The site on this cupin domain-containing protein from Eubacteriales posed a problem of mixed chemistry. Its strands and loops set charged groups and histidines among nonpolar side chains and glycines, so a binder had to cover the nonpolar surface while finding partners for the polar groups it buried.

The target sequence: MPYGQKIDAYQNPKEDFGDSEIYRAVQTDQIGCGLLKLEPGGTAGYDAGHQNADEVFYIVKGTARIHYPDTGRSVILHESEFIMNYRDRPHVVSNPGDETLILLFACCADR

The starting nanobody (VHH): QVQLVESGGGLVQPGGSLRLSCAASGFTSAPSMMAWFRQAPGKEREGVSWLGVKSEGPTYVDSVKDRFTISRHNANNTVYLQMNMLKPEDTAIYYCAAFTLVRRGGEDEDVTYWGQGTQVTVSS

Co-folded model of the target and the binder:
């Protein structure tokens, strides 16, 4: 097995969705993680959630709204804050602030 | 005062189309995101579609993807929901929502404004 590999997610090919960009860092059969970059007023797509896969968000820069369509409730996250998105819980991420949002996401295998 | 006014609901046959409108006014801080929600009989209110204020990519729940289109005319904060290929299960009260981040007492507060709703009935 190799030792740890340094990864710069920004050197990987981006996945561009107009409002948002995703830079994947790690994708194995056990863990996926990367960065979501979202401009002010932008919205990342609806995510129905993963069966048996919890997900953690961490705010690297800016402000995020994590909206839960099933309840209509939202949580505002600022830099250095975490949130646990429980498995099977749909969510929508948006940037209500005035600067670029950079958010780390990490979850169990993205299958 | 903030007002969201929906219009365009009605009775339509399965396979038909309707276009909902939401006129927004009275905001002191512009909303960062607009959305449509719906509440079917005996069910909880659920989100249907979302559009960020500077968004070029709208978001939809899977059940309406490729049938519904959310759009915005920038001039007056008016948001539309074009609903095509309507099914009986789309029967619901449709609500417009606006999300505004305001700063109160040194902390951010996410305020959601709701319209009164417009009835959509798809009857076979």
């Amino acid at each position: 097995m190799p030792y740890g590999q340094k990864i710069d997610a920004y050197q990987n090919p981006k996945e561009d969705f107009g409002d948002s960009e995703i830079y994947r860092a790690v994708q194995t059969d056990q863990i996926g993680c990367g960065l979501l970059k979202l401009e002010p007023g932008g919205t990342a797509g609806y995510d129905a959630g993963h069966q048996n896969a919890d997900e953690v968000f961490y705010i690297v820069k800016g402000t995020a709204r994590i909206h839960y369509p099933d309840t209509g409730r939202s949580v505002i996250l600022h830099e250095s804050e975490f949130i646990m998105n429980y498995r099977d819980r749909p969510h929508v991420v948006s940037n209500p602030g005035d600067e670029t949002l950079i958010l780390l996401f990490a979850c169990c295998a993205d299958r | 005062q903030v007002q969201l006014v929906e219009s365009g609901g009605g009775l339509v046959q399965p396979g038909g189309s309707l276009r909902l409108s939401c006129a927004a006014s009275g905001f002191t801080s512009a909303p960062s995101m607009m959305a449509w929600f719906r509440q079917a009989p005996g069910k909880e209110r659920e989100g249907v579609s979302w559009l960020g204020v500077k968004s070029e990519g709208p978001t939809y729940v899977d059940s309406v993807k490729d049938r519904f289109t959310i759009s915005r005319h920038n001039a007056n904060n008016t948001v539309y929901l074009q609903m095509n290929m309507l099914k009986p299960e789309d029967t619901a009260i449709y609500y417009c929502a606006a999300f505004t981040l305001v700063r109160r007492g040194g902390e951010d507060e996410d305020v959601t404004y709701w319209g009164q709703g417009t009835q959509v009935t798809v009857s076979s």

Residues are numbered sequentially along each chain, not by an antibody scheme. All structures and binding outcomes here were predictions, with no measurements behind them. Each round mutated the best binder so far, called the template.

## Round 1: S32G and G52S

In the binder's CDR1, Ser32 hydrogen-bonded to target Arg65 and rested against Pro96, while the backbone of Gly52 in CDR2 bonded to target Thr43. According to the model, S32G with G52S likely diminished binding greatly. No reliable bound arrangement emerged. A lost hydrogen bond or crowding at position 52 could have been responsible.

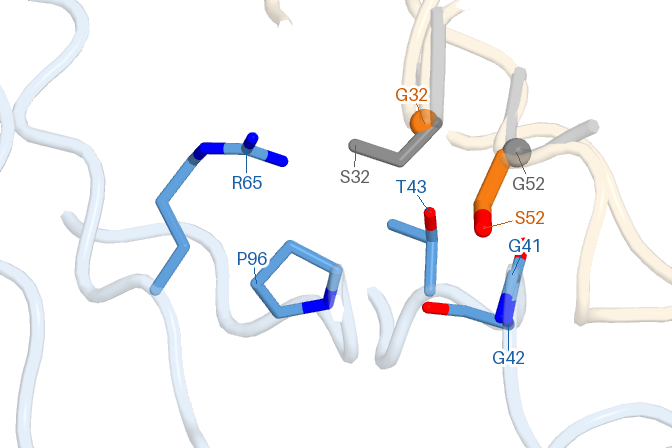
S32G and G52S overlaid on the template's pose, with old side chains gray, new ones orange, and target residues including Thr43, Arg65 and Pro96 blue. Each close-up shows one of several predicted models, with close polar atoms joined by dashes; a bond that most other predictions lack is treated as absent in the text.

## Round 2: P58T and L101Y

The binder's Pro58 had no lasting contact, and Leu101 in CDR3 lay against target Ile76 and Pro96. Set against the template, P58T with L101Y was predicted to bind better, and both were kept.

Tyr101 retained the leucine's partners and added target Thr63, while Thr58 stayed out of contact, suggesting that the larger ring covered this patch more fully. Elsewhere the hydrogen bonds rearranged: binder Arg103 gained one to target His78, and binder Ser55 and Thr59 bonded to the target backbone, whereas binder Val53 lost its bond.

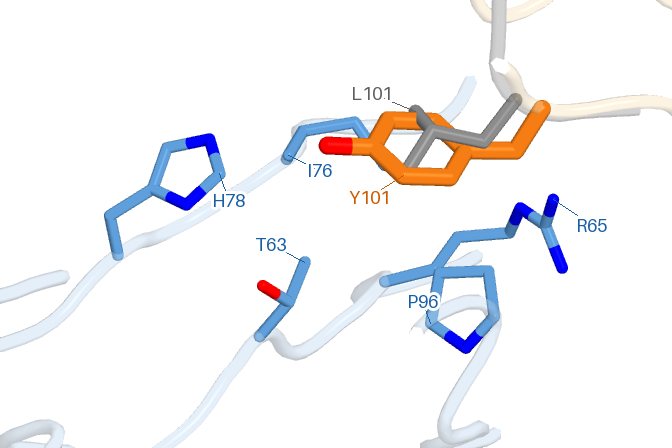
L101Y beside target Thr63, Ile76 and Pro96.

## Round 3: G52L and T59Q

The binder's Gly52 now grazed target Gly41 and Thr43, and its Thr59 met target Gly45 and bonded to the Tyr46 backbone. With G52L and T59Q, the predicted hold loosened sharply. The binder could not be placed with confidence, perhaps because longer side chains did not fit so near the target backbone.

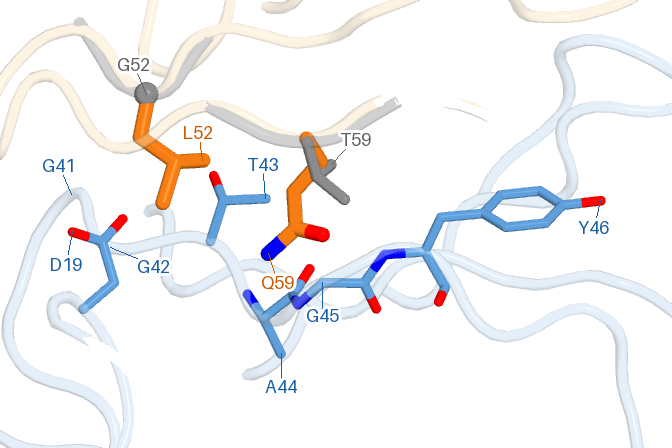
G52L and T59Q overlaid on the template's pose, near target Gly41 through Tyr46.

## Round 4: W50Y and V53S

In CDR2, Trp50 contacted target Tyr46, His67, Pro69 and Val92, hydrogen-bonding to the histidine, and Val53 brushed target Gly41. W50Y with V53S yielded a binder expected to grip more firmly, which became the template.

Tyr50 gave up target Tyr46 but kept the rest, and Ser53 restored a backbone hydrogen bond to target Gly41. Binder Met33 settled against target Thr43 and Ser94, although the bonds from binder Ser55 and Thr59 disappeared. The two smaller side chains may have allowed closer seating.

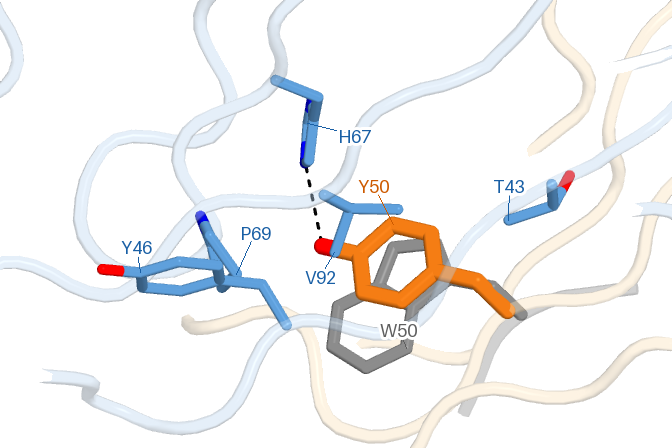
W50Y among target Tyr46, His67, Pro69 and Val92.

## Round 5: K54R and F99Y

Lys54 in CDR2 skimmed target Pro40 and Gly41, and Phe99 in CDR3 leaned on target Arg65 and His67. The model indicated that K54R with F99Y likely diminished binding.

Arg54 reached target Glu39 and bonded to the Pro40 backbone, but Tyr99 lost target Arg65, and binder Met33 lost its contacts. The added polar contact apparently did not repay the lost packing.

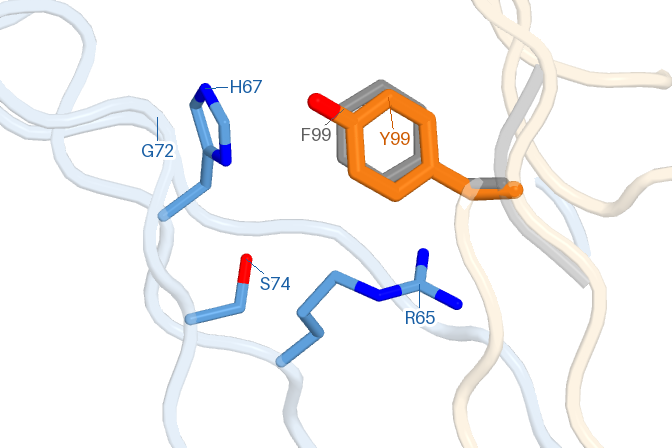
F99Y beside target Arg65 and His67.

## Round 6: S32K and T100V

The binder's Ser32 still bonded to target Arg65 and touched Pro96, while Thr100 in CDR3 only grazed that arginine. Relative to the template, S32K with T100V was computed to bind better, and both were carried forward.

Lys32 traded the hydrogen bond for a salt bridge to target Asp98 and lay along Pro40, Gly41 and Pro96. Lysine plausibly suited this spot by offering hydrocarbon to the prolines and charge to the carboxylate. Val100 remained marginal, though its share could not be separated. Binder Tyr60 also gained a hydrogen bond to the backbone of target Gly45.

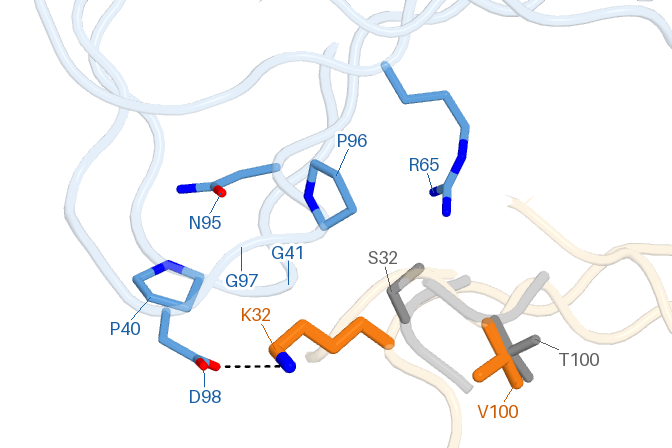
S32K and T100V with target Pro40, Gly41, Arg65, Pro96 and Asp98.

## Round 7: R103Y and D110G

In CDR3, Arg103 touched and hydrogen-bonded to target His78, while Asp110 formed a salt bridge with target Arg65 and contacted Ile76. With R103Y and D110G, the modelled hold became far looser. No dependable pose remained, possibly because glycine left the target's arginine without its counter-charge.

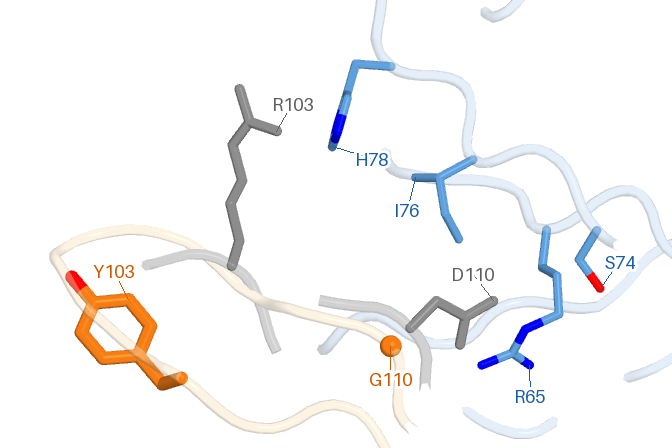
R103Y and D110G overlaid on the template's pose, near target Arg65, Ile76 and His78.

## Round 8: F99P and Y101F

The binder's Phe99 rested on target His67, and its Tyr101 on target Thr63, Ile76 and Pro96. F99P with Y101F gave a binder predicted to grip far less firmly. Its placement was uncertain. Proline may have distorted CDR3, but an effect of the missing hydroxyl could not be excluded.

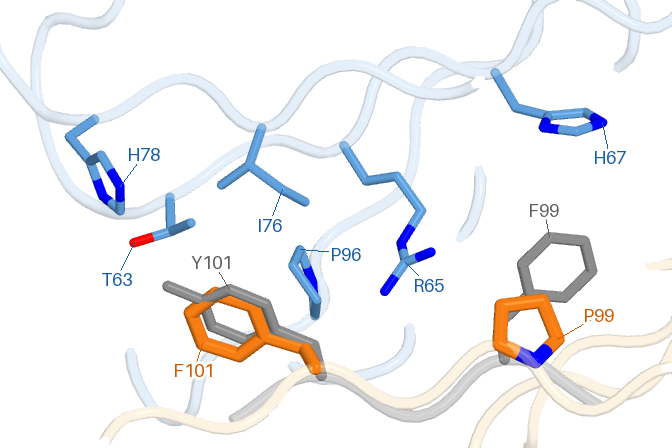
F99P and Y101F with target Thr63, His67, Ile76 and Pro96.

## Round 9: K32S and R103L

The binder's Lys32 paired with target Asp98, and its Arg103 bonded to target His78. By the model's account, K32S with R103L likely weakened binding severely. The pose shifted, leaving Ser32 without a stable partner and Leu103 faintly touching target Ile7 and Val26. Two polar links that fixed the binder's position had probably been removed together.

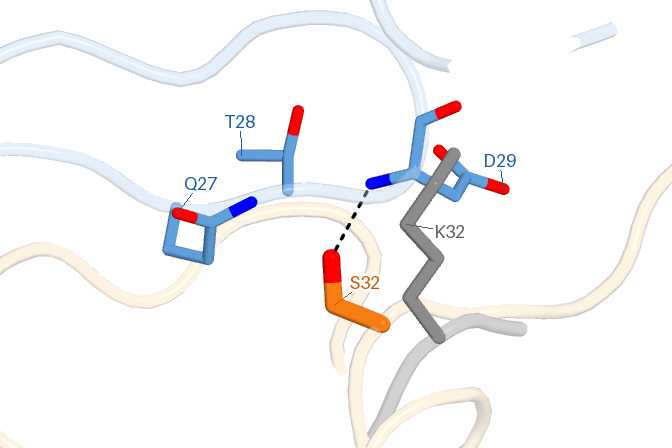
K32S with the template overlaid on the variant's pose, near target Gln27, Thr28 and Asp29.

## Round 10: Y50W and Y101L

The binder's Tyr50 engaged target His67, Pro69 and Val92, and its Tyr101 covered target Thr63, Ile76 and Pro96. Compared with the template, the double reversion Y50W with Y101L was predicted to bind far worse.

Trp50 regained target Tyr46, but Leu101 lost target Thr63. Binder Met33 and Tyr60 also parted from target Thr43 and Gly45, respectively. At least one tyrosine evidently mattered, perhaps through the seating of its neighbors.

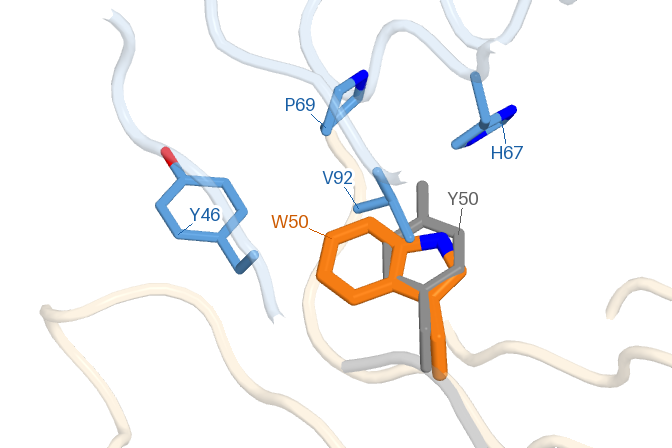
Y50W among target Tyr46, His67, Pro69 and Val92.

## Round 11: Y50F and Y101S

The binder's Tyr50 hydrogen-bonded to target His67, and its Tyr101 spanned the patch around target Ile76. With Y50F and Y101S, the expected hold slackened greatly. No convincing complex formed, which could reflect the lost hydroxyl at one position, the lost ring at the other, or both.

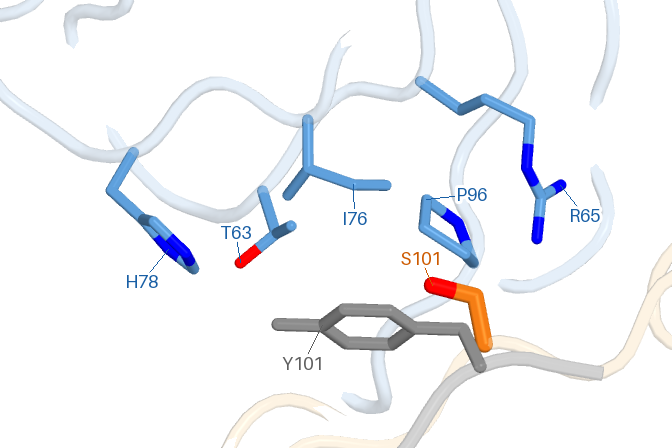
Y101S overlaid on the template's pose, near target Thr63, Ile76 and Pro96.

## Round 12: Y101S and D110F

The binder's Tyr101 and Asp110 both touched target Ile76, and the aspartate paired with target Arg65. Y101S with D110F produced a binder computed to grip much less firmly. Its pose was unresolved. A new ring at position 110 presumably replaced neither the charge there nor the packing at 101.

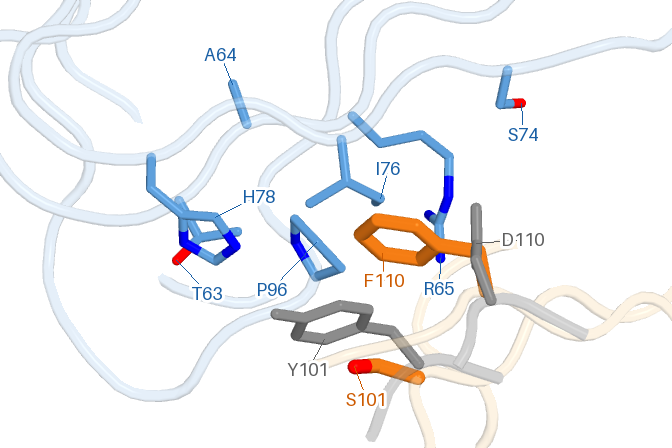
Y101S and D110F overlaid on the template's pose, near target Thr63, Arg65, Ile76 and Pro96.

## Round 13: S53T and D110N

The binder's Ser53 bonded backbone to backbone with target Gly41, and its Asp110 bridged to target Arg65. The model suggested that S53T with D110N likely reduced binding greatly. It offered no trustworthy pose. Asparagine preserved the aspartate's shape, pointing to a need for charge, although threonine's extra methyl might also have interfered.

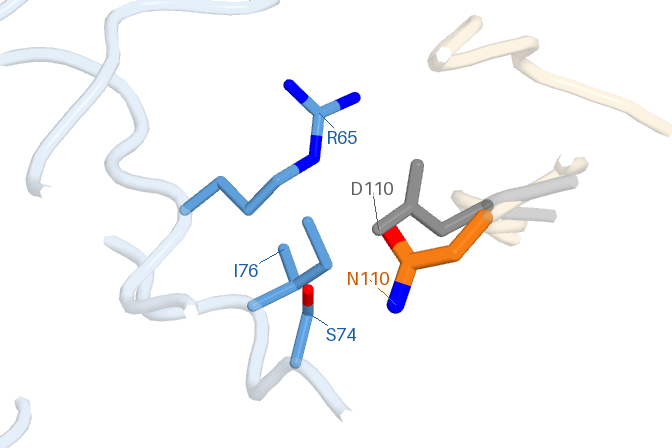
D110N overlaid on the template's pose, near target Arg65, Ser74 and Ile76.

## Round 14: G52I and D108F

The binder's Gly52 lightly met target Gly41 and Thr43, while Asp108 in CDR3 contacted target Ile76 and hydrogen-bonded to His78. Against the template, G52I with D108F was predicted to be far worse. No clear binding mode appeared. Bulk at position 52 and a lost polar partner for the histidine were both plausible causes.

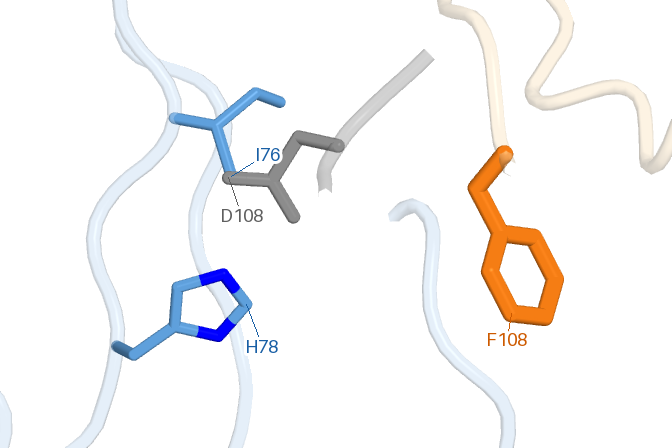
D108F overlaid on the template's pose, near target Ile76 and His78.

## Round 15: R103Q and D110W

The binder's Arg103 and Asp110 held target His78 and Arg65, respectively. With R103Q and D110W, the computed hold loosened drastically.

The binder adopted a different pose, in which Gln103 grazed target Gly41 and Trp110 lay against target Thr43, His67, Val92 and Ser94, hydrogen-bonding to the serine. Even a well-surrounded tryptophan seemingly could not make up for the original arrangement.

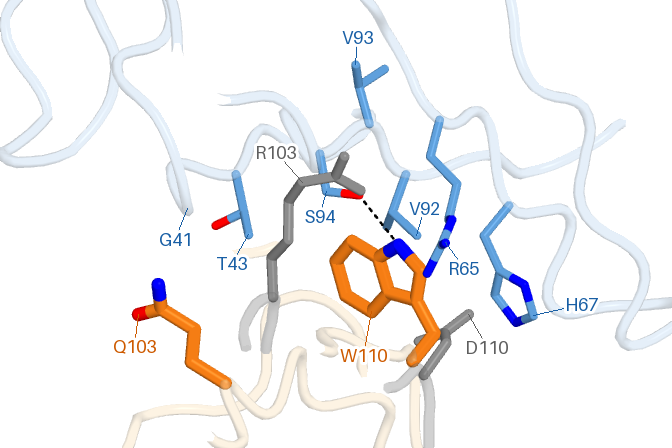
R103Q and D110W with the template overlaid on the variant's pose, near target Gly41, Thr43, His67, Val92 and Ser94.

## Round 16: G52L and D110S

The binder's Gly52 sat beside target Gly41 and Thr43, and its Asp110 paired with target Arg65. G52L with D110S yielded a binder expected to grip far more weakly. No pose was well supported. Serine could not form the salt bridge, and leucine may have crowded the target strand.

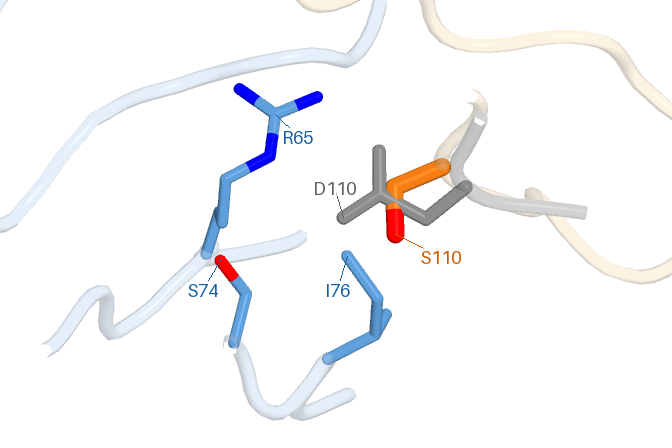
D110S overlaid on the template's pose, near target Arg65, Ser74 and Ile76.

## Round 17: Y101Q and D110W

The binder's Tyr101 covered target Thr63, Ile76 and Pro96, near the bridge from its Asp110 to target Arg65. In the model, Y101Q with D110W likely diminished binding steeply. The complex was poorly defined, probably because aromatic packing and charge pairing were lost at once.

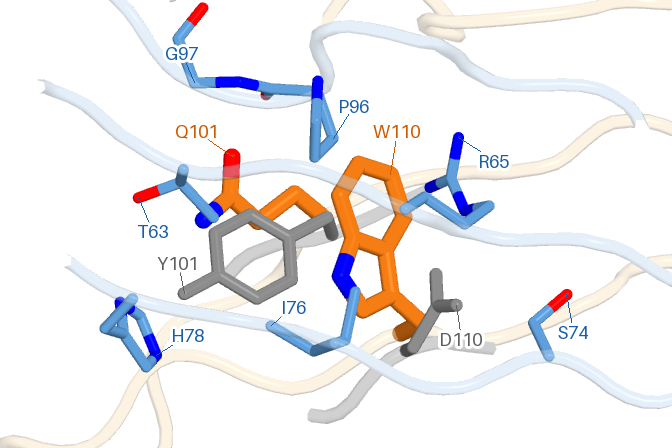
Y101Q and D110W overlaid on the template's pose, near target Thr63, Arg65, Ile76 and Pro96.

## Round 18: F99R and Y101E

The binder's Phe99 lay against target His67, and its Tyr101 against target Thr63, Ile76 and Pro96. Beside the template, F99R with Y101E was computed to bind far worse. No secure placement was found. Burying charges where rings had been would presumably have carried a desolvation cost.

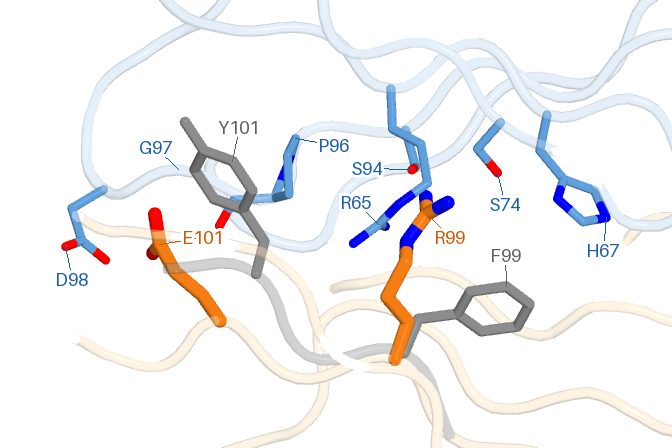
F99R and Y101E overlaid on the template's pose, near target Arg65, His67 and Pro96.

## Round 19: Y50W and R103K

The binder's Tyr50 and Arg103 hydrogen-bonded to target His67 and His78, respectively. With Y50W and R103K, the predicted hold loosened greatly.

Lys103 kept the charge but had no persistent contact, suggesting that arginine's reach or guanidinium group mattered. Trp50 kept the histidine bond and added target Tyr46, yet binder Met33 and Tyr60 again lost target Thr43 and Gly45, as in round 10. The larger ring may have displaced them.

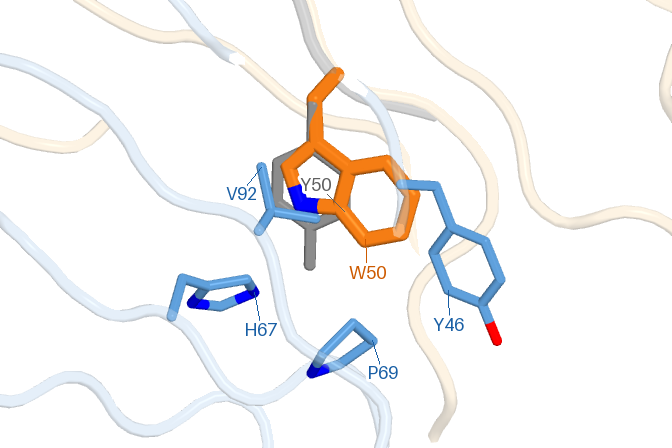
Y50W beside target Tyr46, His67, Pro69 and Val92.

## What the target favored

The best design was the template from round 6, carrying S32K, W50Y, V53S, P58T, T100V and L101Y. It was predicted to bind far better than the starting nanobody, with a confidently modelled interface.

Its sequence: QVQLVESGGGLVQPGGSLRLSCAASGFTSAPKMMAWFRQAPGKEREGVSYLGSKSEGTTYVDSVKDRFTISRHNANNTVYLQMNMLKPEDTAIYYCAAFVYVRRGGEDEDVTYWGQGTQVTVSS

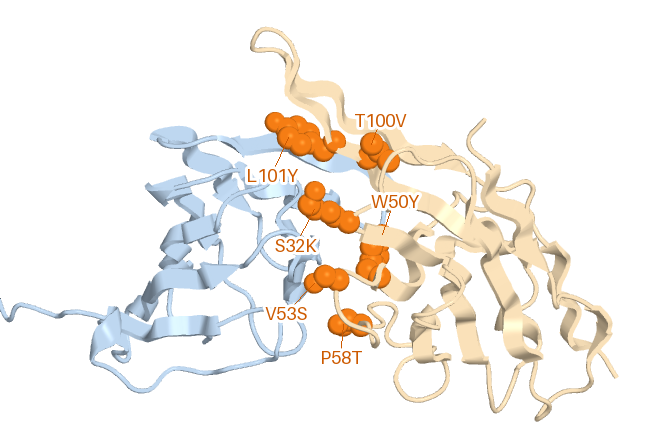
The final complex, with the target pale blue, the binder pale orange and side chains that differ from the start as orange spheres.

Because mutations came in pairs, preferences at single positions remained inferences. For packing, the predictions favored three aromatic binder residues: Tyr50 against target His67, Pro69 and Val92; Phe99 against target His67; and Tyr101 across target Thr63, Ile76 and Pro96. Around these they favored matched polar groups, with binder Lys32 for target Asp98, binder Asp110 for target Arg65, and binder Arg103 and Asp108 for target His78. Near target Gly41 they preferred the small binder residues Gly52 and Ser53.

The changes to avoid in the binder, by the same predictions, were adding a side chain at 52, removing the negative charge at 110, replacing the arginine at 103, giving up the rings at 99 or 101, and returning to tryptophan at 50. New contacts at a mutated residue were a poor guide to predicted binding when the rest of the interface lost its fit.